A proline in a short, glycine-rich loop is the landmark of this binding site, with a hydrophobic patch and a loop of cysteines and charged residues nearby. The target is a ClpX-type ZB domain-containing protein from Pseudonocardiaceae, possibly just one domain of it, and the binder is an 82-residue minibinder. Every structure and outcome here is predicted, not measured.

Target sequence: MMRCRFCDTPPAAGERRVPGPAGPICARCVETGLSLVRDGQPRTSRGGTDLERLRAGGEPCEFCDRSDRRTFLGFTRSLPRMRCAQTGAVICDDCLDRSGNLLNQALRHV

Starting binder: DSPHVFAVTAGVGIMIDIIKKGEGVSPKKLKNMIDIIVNLAKEVAKDPKDRKDLEKQLKEIKKKVKSKLIKKLIDRLLKVLQ

Modelled complex:
């Protein structure tokens, strides 16, 4: 399997990663991204890459191609995203949630 | 399930979400995602246990999805597993 788009590390043996159109995201980066999109605090990944929150005006999510979200009553708001400075990878909070749910489902399934 | 079985089903799940949201995903990105999922399924096909596991899961997903594109993707994946 391919390197994580966000931490730029190869997979460990048996490691599960969520695929995307430009490459996968690992569980650690999903967890980091979920915190980062909420608190806005920059992170350094385990692979040494710089992870930051995008708010308005940045690249769209490379998973779903969105940069904004239609809110209740039809208003549009910026879609919080995580960006890796070194790879240019971008993932939004909705796709981080989806990825986390997929990874959690695999861990809890018997 | 194995990491490769997980990767295929997770990839299909991401595709379902992308199509449900309908926000102008480029044909190139869709093709790239399909190519990645197909290649992962080819790796699954190398192990008879994983192949059977994935066939079961894909058939279950197909029952639940309404998108013709996703059904077509699943049928292609099932052919890869044969």
């Amino acid at each position: 399997m391919m390197r994580c788009r966000f931490c730029d590390t190869p997979p460990a043996a048996g490691e599960r990663r969520v695929p995307g159109p430009a490459g996968p995201i690992c569980a650690r980066c999903v967890e980091t991204g979920l915190s980062l999109v909420r608190d806005g605090q920059p992170r350094t990944s385990r692979g040494g890459t710089d992870l930051e929150r995008l708010r308005a005006g940045g690249e769209p999510c490379e998973f779903c191609d969105r940069s904004d979200r239609r809110t209740f009553l039809g208003f549009t708001r910026s879609l919080p995203r995580m960006r890796c400075a070194q790879t240019g990878a971008v993932i939004c909070d909705d796709c981080l949630d989806r990825s986390g749910n997929l990874l959690n489902q695999a861990l809890r399934h018997v | 399930d194995s990491p490769h079985v997980f990767a295929v089903t997770a990839g299909v799940g991401i595709m379902i979400d992308i199509i449900k949201k309908g926000e102008g995903v480029s044909p190139k990105k869709l093709k790239n995602m399909i190519d990645i999922i197909v290649n992962l399924a080819k790796e699954v096909a190398k192990d008879p246990k994983d192949r059977k596991d994935l066939e079961k899961q894909l058939k279950e997903i197909k029952k639940k999805v309404k998108s013709k594109l996703i059904k077509k993707l699943i049928d292609r994946l099932l052919k890869v597993l044969q």

At the start, Phe6 and Ile14 on the binder's first helix cover the hydrophobic patch around target Val18 and Leu102. The second helix lies along target Pro19, Gly20 and that landmark proline, Pro21. The loop between the helices meets target Cys64, Asp65 and Arg66. All substitutions are in the binder, and each mutant is compared with the parent sequence, meaning the best design so far.

What does A10F/M33F do, with a new phenylalanine on each helix?

Result: The mutant ranks far worse and cannot be placed reliably on the target. Binder Ala10 only grazes target Pro19 and Leu102, while Met33 lies along the target's proline loop. A rigid ring may be too bulky at either position, but the pair does not reveal which.

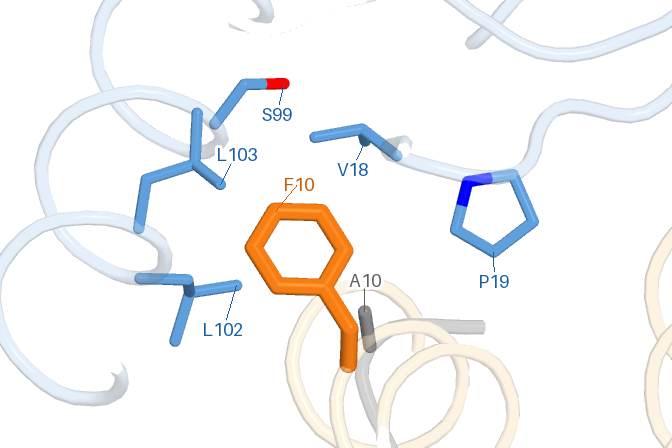
A10F near target Val18, Pro19 and Leu102, with the old side chain in gray, the new one in orange and target residues in blue. Each close-up shows one of several predicted models, with close polar atoms joined by dashes; the text counts only contacts that most of the models share.

How does P3K/K29E fare?

Result: Predicted affinity decreases sharply, and no dependable complex emerges. In the parent sequence, Pro3 rests against target Gly14 and Glu15, and Lys29 forms a salt bridge with target Asp65. Putting a glutamate beside that aspartate plausibly turns attraction into repulsion, though P3K may contribute.

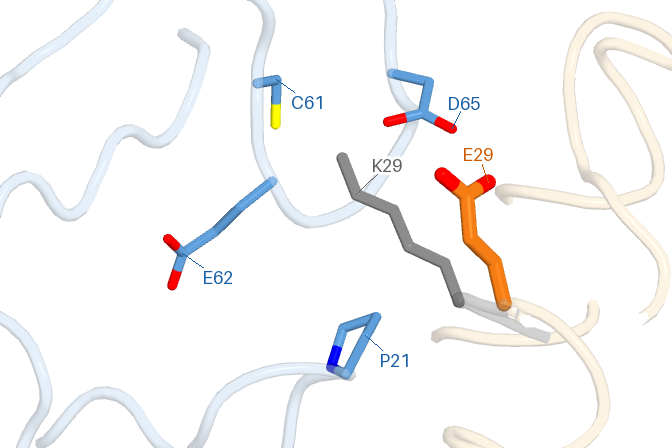
K29E laid onto the earlier design's pose, near target Pro21, Glu62 and Asp65.

What about two tyrosines, S2Y/I14Y?

Result: The modelled interaction gets weaker. Binder position 2 has no lasting contact either way. Tyr14 trades isoleucine's contacts with target Val18 and Leu102 for Pro21 and Phe63, including a hydrogen bond to the Phe63 backbone. Binder Asp1 also loses its salt bridge to target Arg16, so the gains apparently fail to cover the losses.

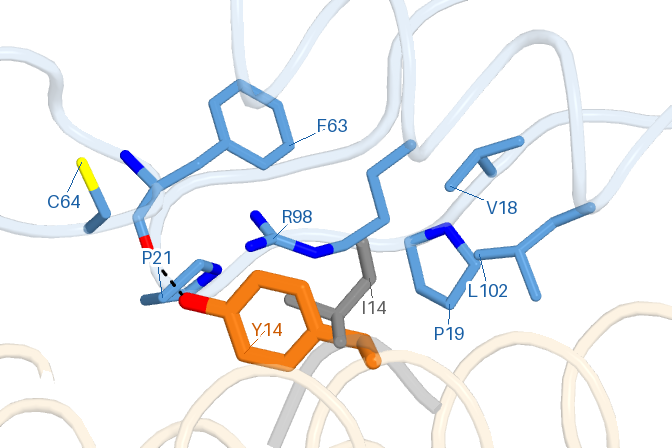
I14Y among target Val18, Pro21, Phe63 and Leu102.

What does M33Q do on the second helix?

Result: The ranking is about the same, and the parent sequence stays. Glutamine keeps methionine's contacts with target Gly20 and Pro21 but lets go of Pro19. A flexible polar side chain seems to serve about as well here as a flexible hydrophobic one.

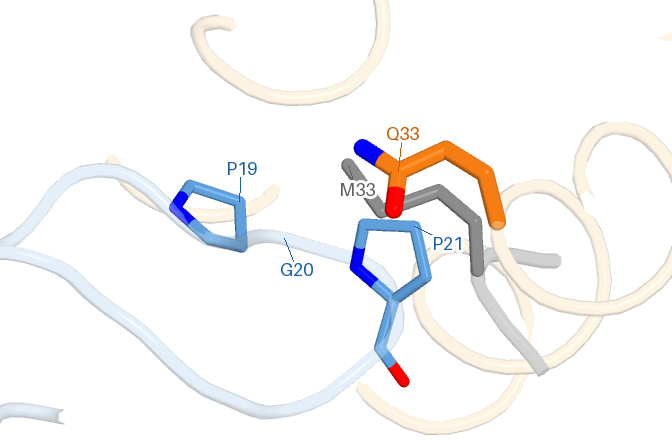
M33Q beside target Pro19, Gly20 and Pro21.

Where does G24K/I36N land?

Result: It ranks better and becomes the parent sequence. Ile36 simply leans on target Pro21, whereas Asn36 hydrogen-bonds to the backbone of Gly20 and Pro21. Binder position 24 only brushes target Asp65 before and after, and Ile14 loses touch with target Val18. Loops often leave backbone groups free for an amide to pair with, making Asn36 the likelier contributor, although neither substitution is tested alone.

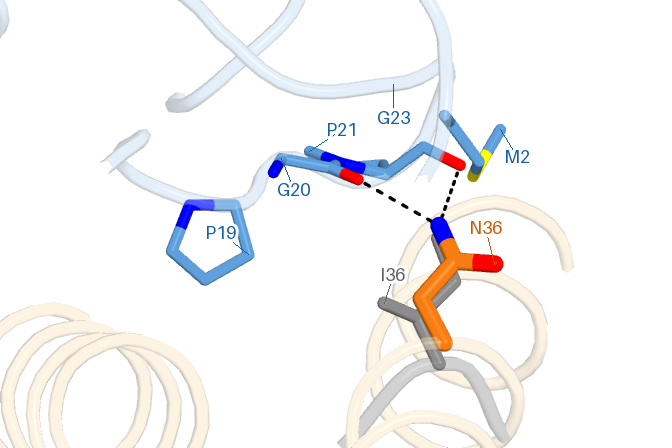
I36N beside target Pro19, Gly20 and Pro21.

What follows from A7V on the first helix?

Result: This substitution is expected to reduce affinity greatly. Ala7 skims target Arg17 and Pro19. Valine presses more fully against Pro19, and binder Ile14 now reaches it too. These contacts do not explain the drop, though valine's branching next to the backbone may fit poorly in this helix.

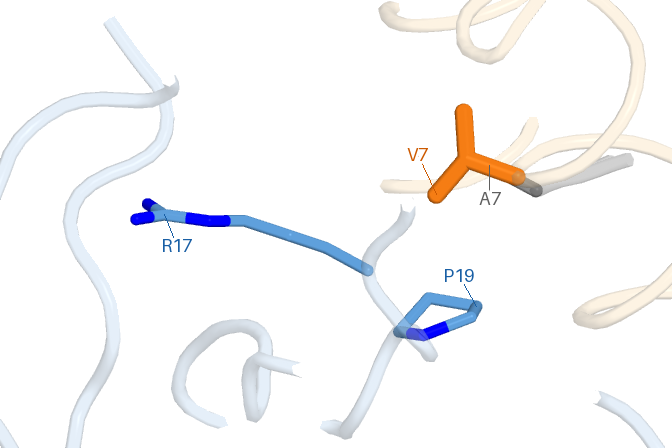
A7V next to target Arg17 and Pro19.

How does the more polar pair I14K/V25T compare?

Result: It is far inferior by the score, with no trustworthy binding arrangement. In the parent sequence, Ile14 sits against target Arg98 and Leu102, and Val25 against target Cys64. Lysine would bring a positive charge between an arginine and a leucine, a likely penalty that cannot be separated from the threonine's effect.

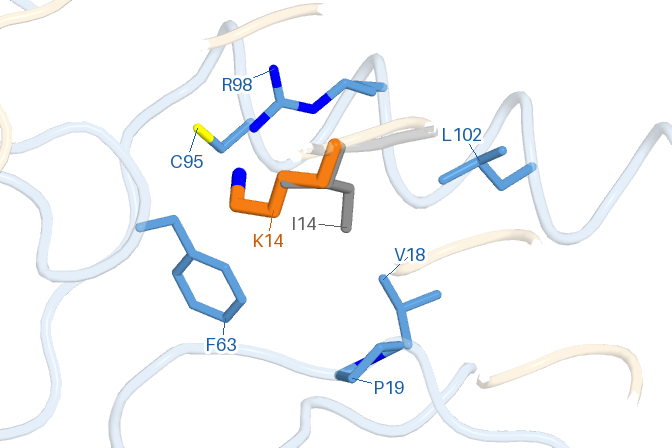
I14K laid onto the earlier design's pose, near target Phe63, Arg98 and Leu102.

And what happens with I14E/K29F?

Result: Predicted affinity decreases. Binder Glu14 keeps contact with target Arg98 but loses Leu102. Phe29 spreads over target Pro21, Phe63, Cys64 and Asp65, but cannot make lysine's salt bridge to Asp65. Neighboring contacts shift too, with binder Val25 leaving target Cys64 and binder Asn32 leaving target Pro21. Either substitution could be responsible.

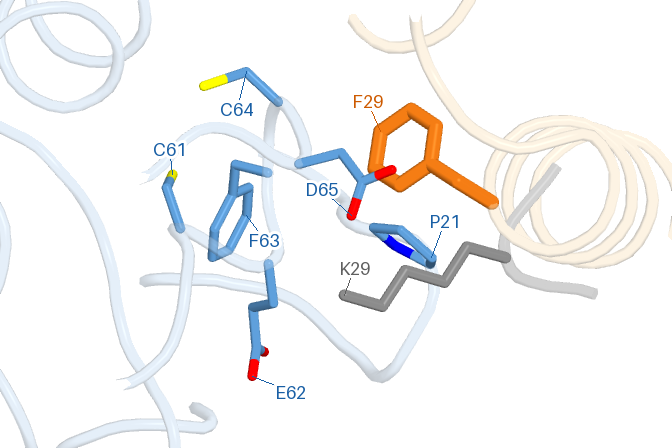
K29F among target Pro21, Phe63, Cys64 and Asp65.

What is the effect of P3E/M33I?

Result: The modelled interaction is essentially unchanged, and neither substitution is kept. Binder Glu3 retains proline's contacts and adds a hydrogen bond to the backbone of target Gly14, while Lys29 gains one to the backbone of target Glu62. Ile33, like glutamine before it, gives up target Pro19. Extra hydrogen bonds do not automatically lift a design.

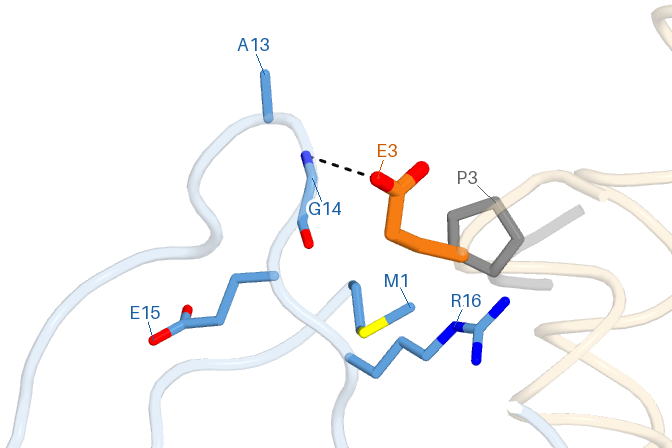
P3E beside target Gly14, Glu15 and Arg16.

What comes of D1S/I18N?

Result: Predicted affinity increases, and both substitutions are carried forward. Ile18 hardly reaches target Arg98, but Asn18 hydrogen-bonds to it and to the backbone of target Phe63. Binder Glu23 also settles against target Arg66. Ser1 keeps the backbone hydrogen bond that Asp1 makes to target Arg16, so the contacts point to the asparagine, whose amide can both donate and accept, without proving it responsible.

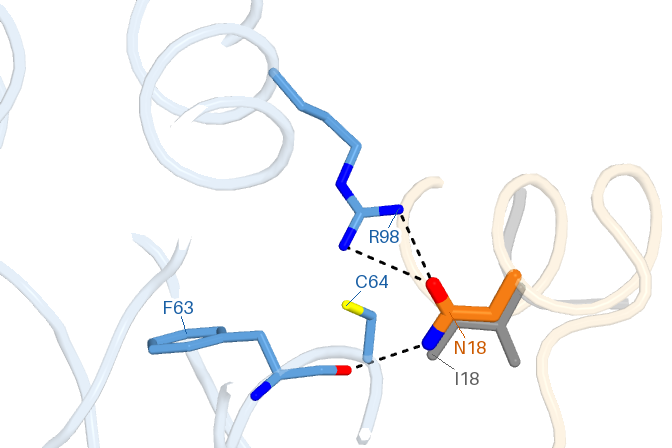
I18N with target Phe63, Cys64 and Arg98.

How do the larger side chains of F6W/I14F perform?

Result: The mutant ranks about level and is not adopted. Binder Trp6 covers the same patch as phenylalanine and adds target Arg17. Phe14 keeps target Arg98 and exchanges Leu102 for Val18, Phe63 and Cys95. This surface seems to have room for bigger hydrophobic groups, at least in combination, without rewarding them.

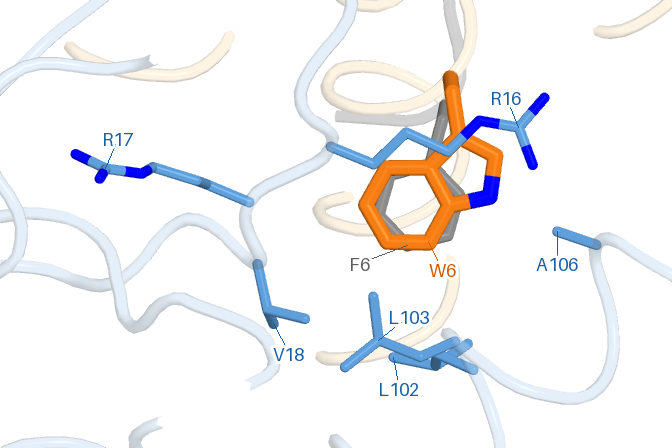
F6W among target Arg16, Val18, Leu102, Leu103 and Ala106.

What does A10L/K29H bring?

Result: It ranks much worse, and its position on the target is uncertain. Leucine may crowd the space that binder Ala10 occupies by target Pro19 and Leu102. Histidine, shorter than lysine and mostly neutral, is also unlikely to preserve the salt bridge to target Asp65.

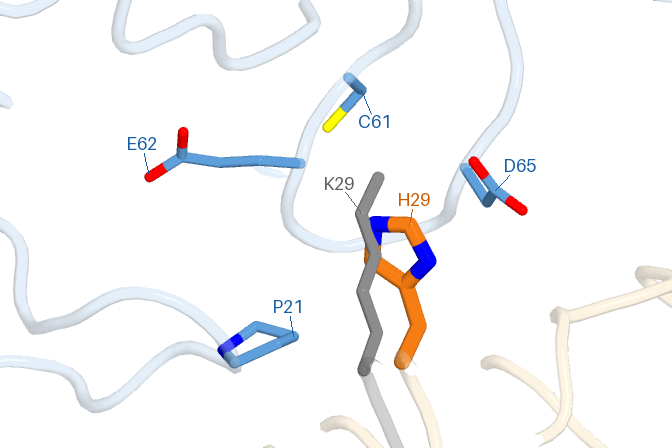
K29H near target Pro21, Glu62 and Asp65.

How does the interface respond to G11F/S26R?

Result: The modelled interaction gets much weaker. Binder Phe11, despite its size, makes only the same glancing contact with target Pro19 as glycine. Arg26 replaces serine's backbone hydrogen bond to target Asp65 with a salt bridge. Meanwhile binder Val25, Asn32 and Met33 lose target Cys64, Pro21 and Pro19 respectively, suggesting that the pair unsettles the wider fit.

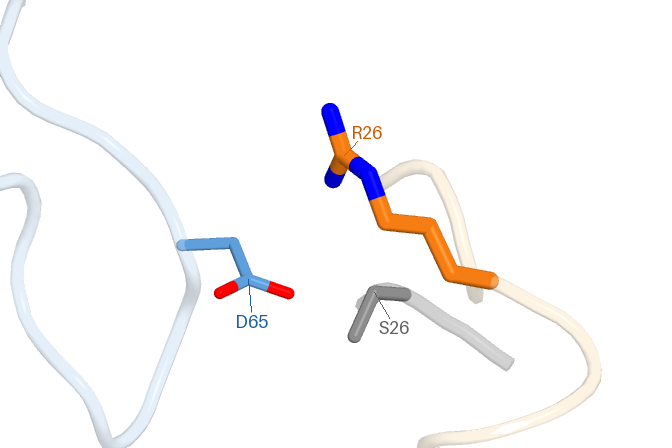
S26R next to target Asp65.

What does E23Y do in the binder's connecting loop?

Result: It is expected to enhance affinity, and it joins the parent sequence. Glu23 forms a salt bridge with target Arg66. Tyrosine hydrogen-bonds to that arginine instead and lies against both it and target Cys64. As a lone substitution it earns the credit, probably because the ring adds contact surface while a polar link survives.

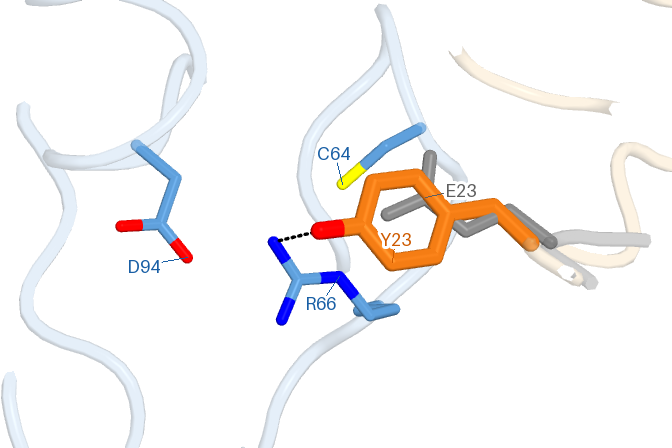
E23Y with target Cys64, Arg66 and Asp94.

Back on the first helix, how does A7M fare?

Result: Predicted affinity holds about steady, so Ala7 stays. Methionine makes fuller contact with target Met1 and Arg17 and none with Pro19. Set beside valine, this suggests that shape matters more than size here, since an unbranched chain can bend away from the proline.

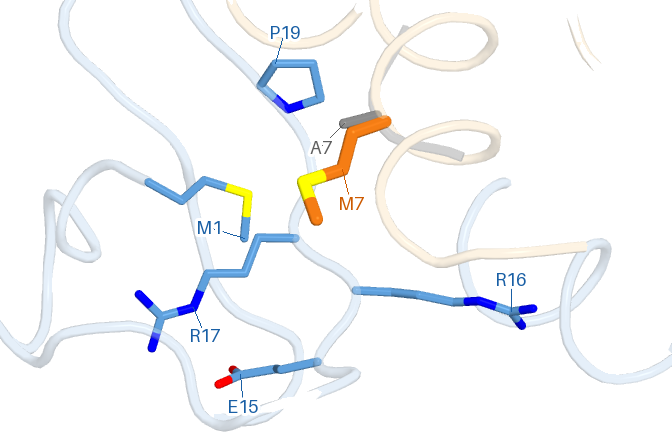
A7M near target Met1, Arg17 and Pro19.

Where does A10E/N32V rank?

Result: It is far inferior by the score and yields no convincing complex. Glutamate would put a charge beside the target's nonpolar Pro19 and Leu102, while valine replaces an asparagine resting on target Pro21. Every mutant that enlarges binder Ala10 ends this way, though each carries a second substitution.

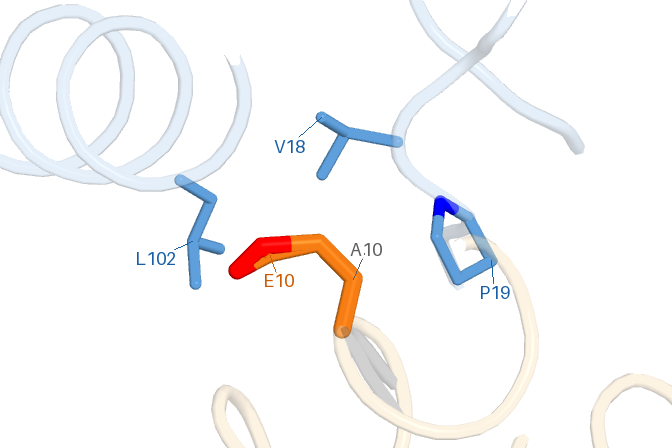
A10E laid onto the earlier design's pose, near target Val18, Pro19 and Leu102.

The best design overall is the E23Y mutant, which carries D1S/I18N/E23Y/G24K/I36N relative to the start. It ranks far better than the starting binder, and its interface is predicted with confidence.

Final binder: SSPHVFAVTAGVGIMIDNIKKGYKVSPKKLKNMIDNIVNLAKEVAKDPKDRKDLEKQLKEIKKKVKSKLIKKLIDRLLKVLQ

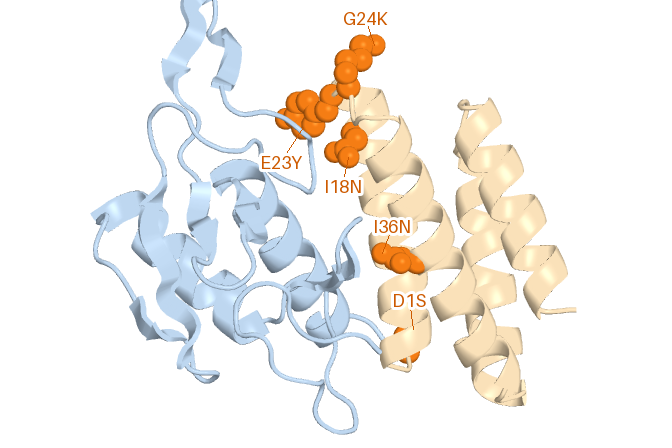
The whole final complex, with the target in pale blue, the binder in pale orange and the side chains that differ from the start as orange spheres.

So what does this target want from a binder? The predictions favor hydrophobic side chains on the first helix, with Phe6 over target Val18, Leu102, Leu103 and Ala106, and Ile14 against target Arg98 and Leu102. Around them, they favor amides that reach the target's loop backbones: Asn18 for target Phe63, and Asn36 for target Gly20 and Pro21. Target Arg98 pairs with binder Asp17 and Asn18. At the target's Cys64 to Arg66 stretch, the preferred binder offers Tyr23 and Val25 for packing, Ser26 for a backbone hydrogen bond and Lys29 for a salt bridge to Asp65.

Binder position 33 tolerates glutamine, and position 7 tolerates methionine but not valine. With less certainty, because the evidence comes from paired substitutions, the predictions also favor keeping Ala10 and Gly11 small, keeping charge out of position 14 and leaving the positive charge at position 29 in place.